# Designing a minibinder for a halobacterial output domain

The target is a halobacterial output domain-containing protein from Halococcus.

Target sequence: MTEPRGETITFDIAAGDEHAELELPRALVAALADETDSAPDVVADIAQFDCTRRAYEMDADETAATESIEHDALVLFEDHFGVAFESLIDAEE

Starting binder: SSIAEELLRRFREVARERDETLREFRENNGDDEESRREEAFIKLIFAVMMIRIVKAIAKEEAQ

Co-folded model of the target and the binder:
Amino acid sequence: MTEPRGETITFDIAAGDEHAELELPRALVAALADETDSAPDVVADIAQFDCTRRAYEMDADETAATESIEHDALVLFEDHFGVAFESLIDAEE
Amino acid sequence: SSIAEELLRRFREVARERDETLREFRENNGDDEESRREEAFIKLIFAVMMIRIVKAIAKEEAQ
């Protein structure tokens, strides 16, 4: 049988009445966290950042649905981090 | 502020380093399962570094 070698931490991720569990190595979460992050903050930050970058890389001109997804992701990124995603990547040449 | 501008420059520098590191990794490795896992870890480490800079920018602008 294959088991983790070190301690783990389990997150309960809820959306309304639905739940999922995420189990991660405790040492990994500690390595990814800065001094002010809680363990759930680490997961939330990564998910928000990566999901927004993926949404931004979608071609918004393909469908109205992808444009709406990108718009909402950008709004929620700014709500979460306090910085507009586009201000991070949009530099005048 | 000049601090926020410096942080933004650092964010973009880290992003360029990420792209260069991934390009070099892909040139020197195949697409087997172990290589894909290592590439994903590299992406994760850079994402965390960039997130930390974003939070620093937000804190600076809130002052």

All structures here are computer-generated, and every binding effect is predicted from them rather than measured.

## 1. R52I+V54Y

Binder R52 hydrogen-bonds to the target backbone at A31, L32 and A33, while V54 rests against the target's F81, V83 and L88. Is binding gained or reduced with R52I+V54Y?

Prediction: Sharply reduced, with no reliable docked structure. Isoleucine's side chain cannot hydrogen-bond, and tyrosine may crowd the space valine fills.

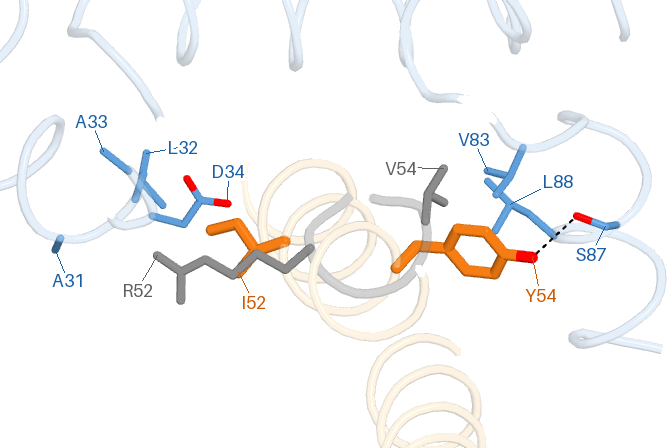
R52I and V54Y near target A31, L32, A33, V83 and L88, with old side chains gray, new ones orange and target residues blue. These views use one predicted model apiece and draw its polar contacts as dashes; the description keeps to bonds found in a majority of the models.

## 2. F11G+L44I+R52K+A58I

Besides R52, this mutant changes F11, which meets target F49 and L88; L44, which meets target L32 and I46; and A58, which grazes target F81, G82 and V83. True or false: it binds less well than the incumbent, our best design so far.

Prediction: True, far less well, and its placement is uncertain. Glycine removes an aromatic contact and tends to destabilize helices, making F11G one plausible cause.

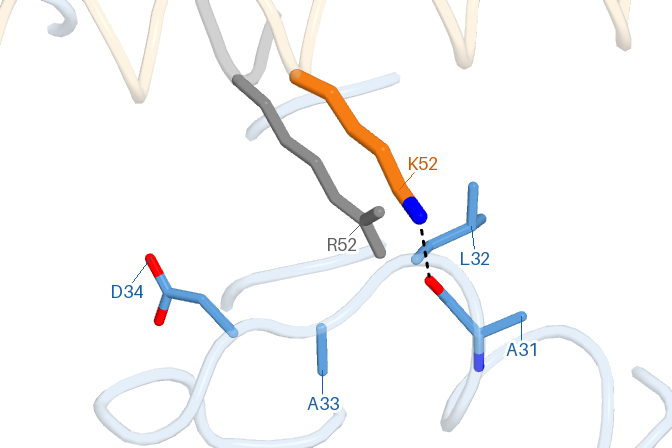
R52K beside target A31, L32, A33 and D34.

## 3. I51Y+R52L

Binder I51 nestles among target D45, I46, F49 and F81, next to R52's backbone hydrogen bonds. Would swapping in I51Y+R52L be an upgrade?

Prediction: No, a major downgrade, with no convincing complex. Tyrosine may be too large here, and leucine gives up arginine's polar tip.

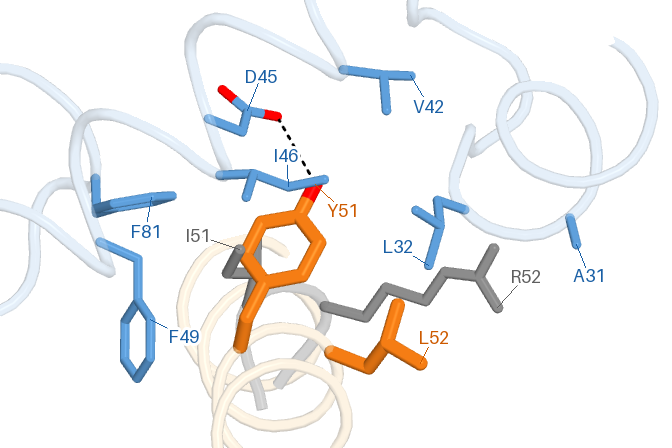
I51Y and R52L near target L32, D45, I46, F49 and F81.

## 4. R12H+K55A

Binder R12 hydrogen-bonds to the backbone of target S87 and L88 and touches A91. Binder K55 forms salt bridges with target D37 and D45 and lies against F81. Is R12H+K55A bad news for binding?

Prediction: Yes, very bad news, and no dependable arrangement emerges. Both replacements are shorter and largely uncharged, probably a poor match for this acidic target.

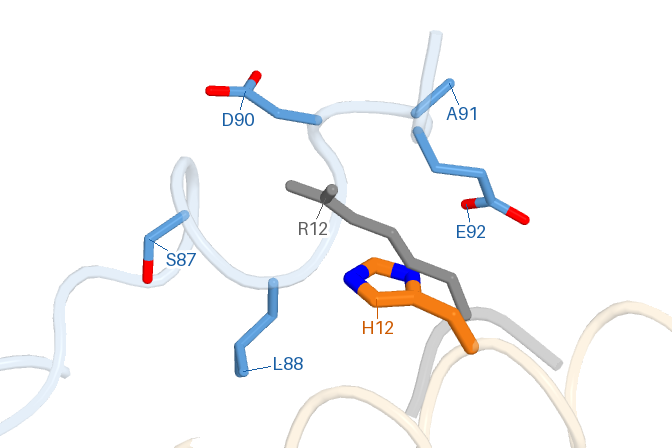
R12H near target S87, L88, D90 and A91.

## 5. L8S+F11E+R12D+V48I

Binder L8, F11 and R12 all contact target L88, and V48 sits against target L32 and I46. Does L8S+F11E+R12D+V48I gain or lose binding?

Prediction: It loses heavily, leaving the docking unresolved. The first helix trades hydrophobic side chains and a positive charge for polar and acidic ones, which likely suit neither L88 nor the target's nearby D90.

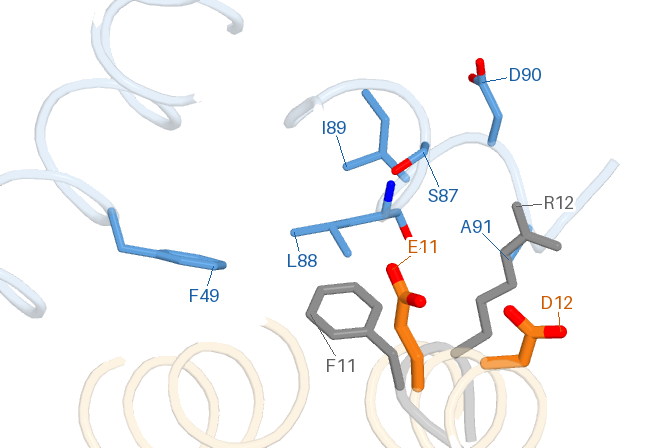
F11E and R12D near target F49, L88 and D90.

## 6. I42L+K43E

Neither I42 nor K43 of the binder keeps steady contact with the target. True or false: I42L+K43E binds less well than the incumbent.

Prediction: False; it binds better and becomes the incumbent. L42 still has no lasting partner, but E43 forms a salt bridge with target R53. That pairing may outweigh both E43's proximity to the acidic target D50 and the loss of binder R52's hydrogen bond to target A33.

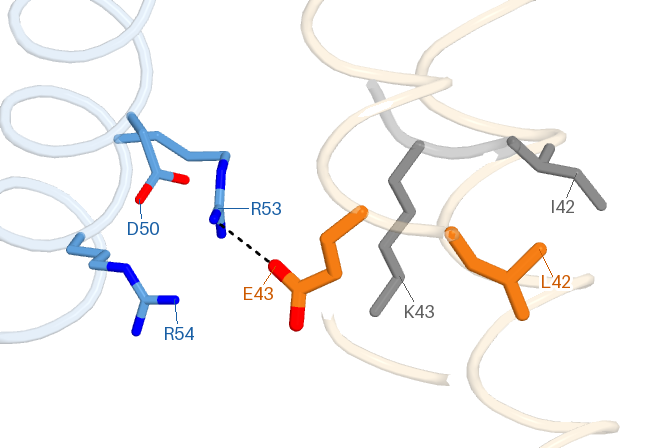
I42L and K43E near target D50, R53 and R54.

## 7. F11V+I51N

Binder F11 and I51 share target F49, with F11 also touching L88, and I51 touching D45, I46 and F81. Suppose we swap in F11V+I51N. Is that an upgrade?

Prediction: No, a steep downgrade, without a trustworthy bound position. Shrinking one side chain and making the other polar probably undermines the packing around F49.

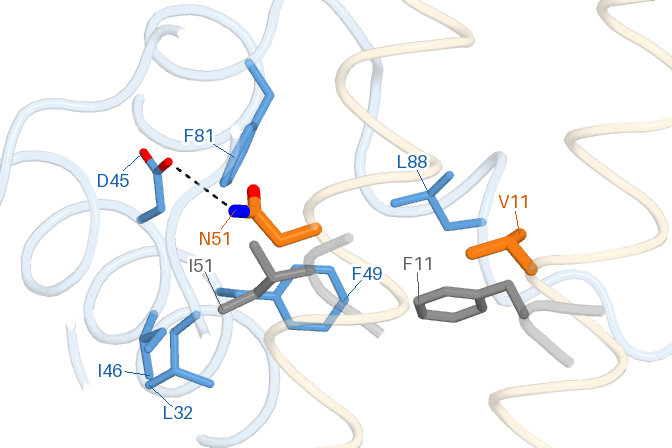
F11V and I51N around target I46, F49, F81 and L88.

## 8. F11W+E43K+V48P+I57A

Along with F11's packing and E43's salt bridge, this mutant alters binder V48 and I57, which touch target L32 and V83 respectively. Is it bad news?

Prediction: Yes, severely so; the model cannot settle on a complex. Proline can disrupt a helix, and lysine would put a positive charge near target R53. Tryptophan's own effect cannot be separated out.

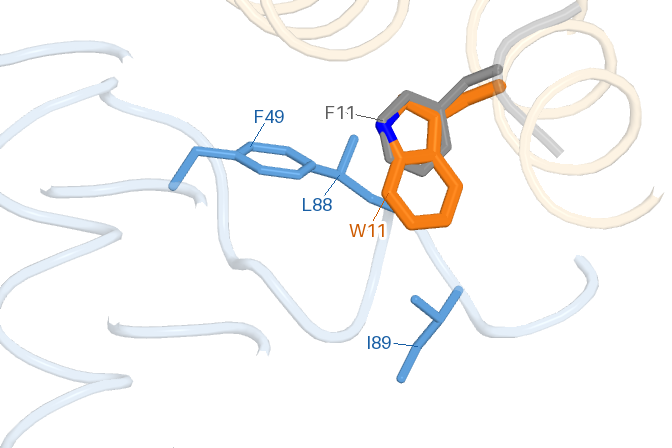
F11W beside target F49, L88 and I89.

## 9. F11L+R12Q+R18K+E43Q

Binder F11 covers target F49 and L88, R12 now bonds to the target backbone at S87, L88 and D90, and R18 and E43 both approach target R53. Is binding gained or reduced with this mutant?

Prediction: Greatly reduced, with no clear binding mode. Each swap looks mild, but losing an aromatic ring and two charges together may be too much.

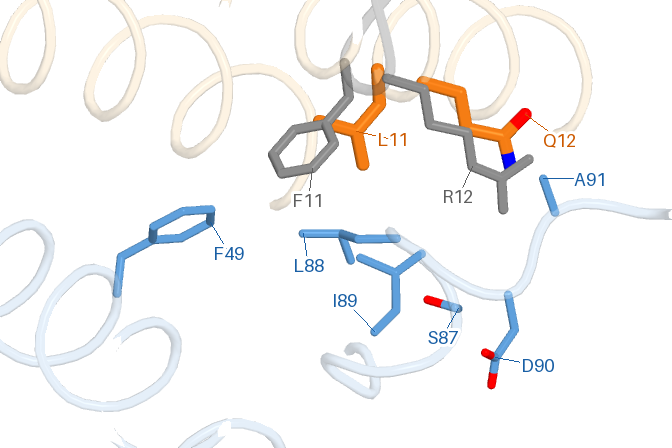
F11L and R12Q near target F49, S87, L88 and D90.

## 10. L8K+R52K

Binder L8 leans on target L88, while R52 now only brushes target A31 and L32. True or false: L8K+R52K binds less well than the incumbent.

Prediction: False; it binds better, and both mutations carry forward. K8 rests against target S87, and K52 remains in faint contact. Binder R12 picks up target I89 but loses its bond to S87. These shifts don't clearly explain the gain, though extra positive charge may help.

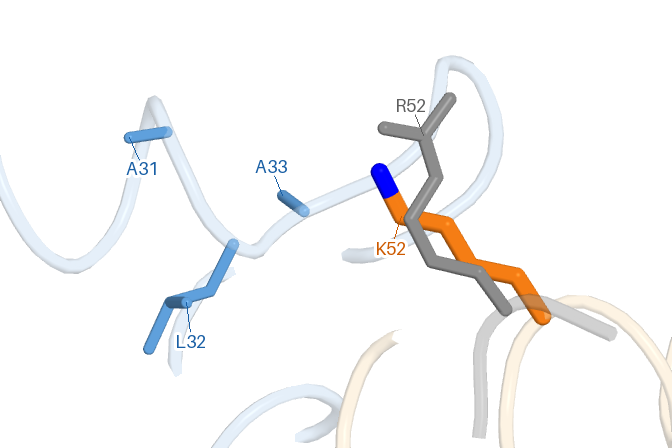
R52K beside target A31, L32 and A33.

## 11. R10M+I51V

Binder R10 has no regular partner, and I51 contacts target D45, I46 and F49. Would R10M+I51V be an upgrade?

Prediction: No, more of a wash, so the incumbent stays. M10 remains unengaged, and V51 keeps D45 and F49 but loses I46. Gains elsewhere may compensate, including a salt bridge from binder E43 to target R54 and a hydrogen bond from binder K52 to the backbone of target L32.

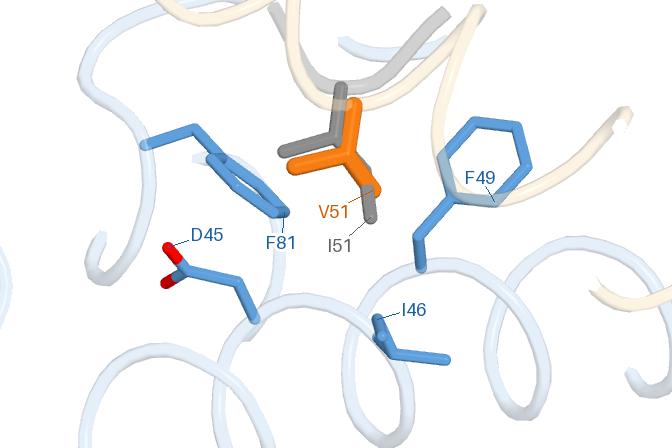
I51V among target D45, I46, F49 and F81.

## 12. R37E+M50R+I51V+E61M

Binder M50 and I51 both lie against target F49. Binder R37 makes no consistent contact, and E61 skims target G82 and V83. Is this mutant bad news?

Prediction: No, it's good news, and all four mutations join the incumbent. R50 keeps the F49 contact despite nearing the positive target R53, and V51 again drops I46. E37 and M61 add little direct contact. Elsewhere, binder R18 gains a salt bridge to target E57, and binder K52 bonds to target L32's backbone. These may help, but no single mutation can take the credit.

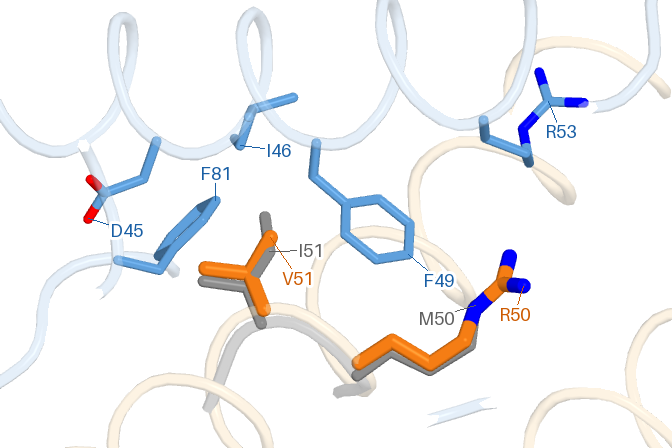
M50R and I51V near target D45, I46, F49 and R53.

## 13. R18W+R50H

Binder R18 pairs with target E57, R50 touches target F49, and both sit near the like-charged target R53. Is binding gained or reduced with R18W+R50H?

Prediction: Much reduced. W18 settles against F49 and R53, and H50 keeps F49. However, the E57 salt bridge disappears, and binder E43 switches from target R53 to R54. The added packing apparently cannot replace the original charge pairs.

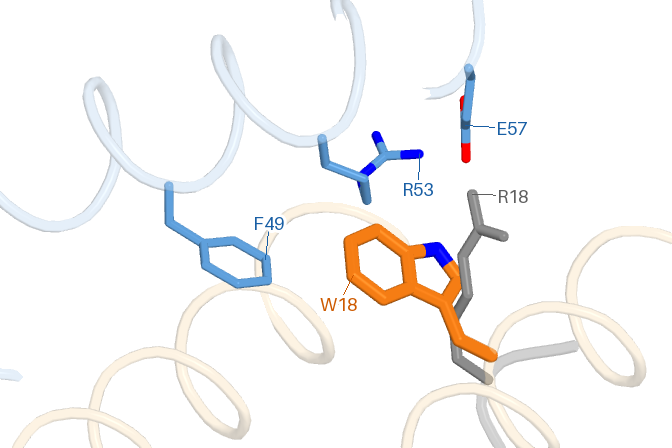
R18W near target F49, R53 and E57.

## 14. E43Q+R50N

Binder E43 forms a salt bridge with target R53 close to D50, and binder R50 lies on target F49. True or false: E43Q+R50N binds less well than the incumbent.

Prediction: True, it binds less well. N50 retains F49, but Q43 only grazes target R53 and R54, and binder V54 loses target V83. The missing salt bridge plausibly costs more than easing the like-charge encounters saves.

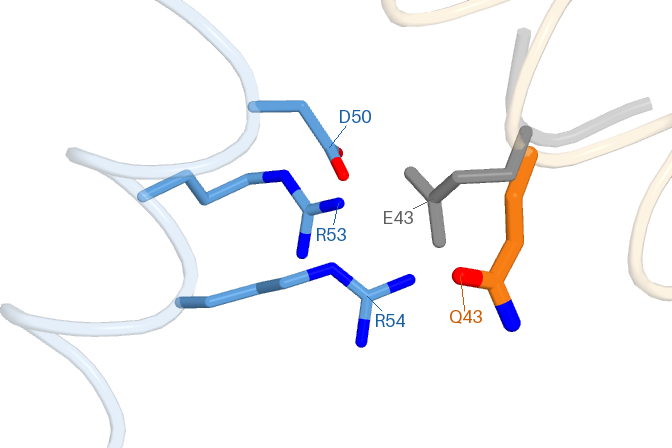
E43Q near target D50, R53 and R54.

## 15. K8H+R18E+R50V+A58M

Binder K8, R18 and R50 engage target S87, E57 and F49 respectively, while A58 lightly touches target F81 and V83. Would this mutant be an upgrade?

Prediction: No, a large downgrade, with no credible fit. It strips away three positive charges, and E18 could repel the glutamate that R18 attracts.

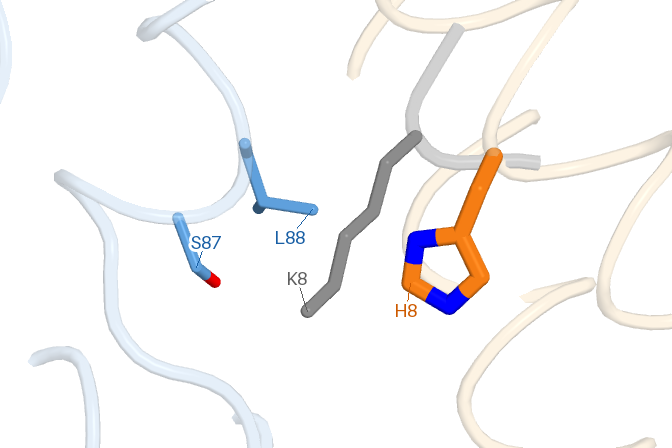
K8H beside target S87 and L88.

## 16. F11I+K55R

Binder F11 spans target F49 and L88, and K55 forms salt bridges with target D34, D37 and D45 while touching F81. Is F11I+K55R bad news?

Prediction: Yes, very bad news, and the docking is again uncertain. Hydrophobicity and charge are preserved, so shape may matter at either position or both.

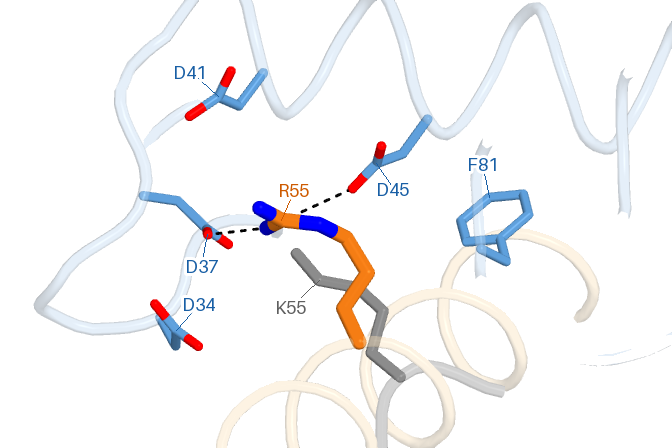
K55R among target D34, D37, D45 and F81.

## What this target wants

The best design is mutant 12, carrying L8K+R37E+I42L+K43E+M50R+I51V+R52K+E61M relative to the start. It is predicted to bind far better than the starting binder, with a confidently modelled interface.

Final binder: SSIAEELKRRFREVARERDETLREFRENNGDDEESREEEAFLELIFAVMRVKIVKAIAKEMAQ

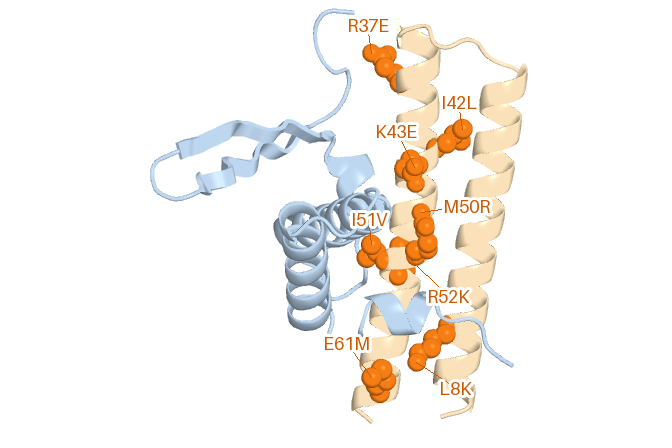
The final complex, with the target pale blue, the binder pale orange and side chains that differ from the start shown as orange spheres.

The predictions favor a hydrophobic center. Binder F11, A47 and V51 gather around target F49, L44 and V48 cover target I46, and V54 meets target F77, F81, V83 and L88, with binder I57 also on V83. Position 51 accommodates isoleucine or valine. Phenylalanine is the safest choice at 11: every mutant replacing it fares much worse, although each carries other mutations too.

Around that center, the predictions favor long, charged side chains. Binder K55 serves target D34, D37 and D45, while K52 reaches D34 and the backbone of L32. Binder R12 bonds to the backbone of target D90, R18 pairs with target E57, and E43 supplies a negative partner for target R53.

As far as these combined mutations can show, the predictions argue against removing those charges, putting bulky or polar residues at 51 or tyrosine at 54, and placing glycine or proline in the contacting helices.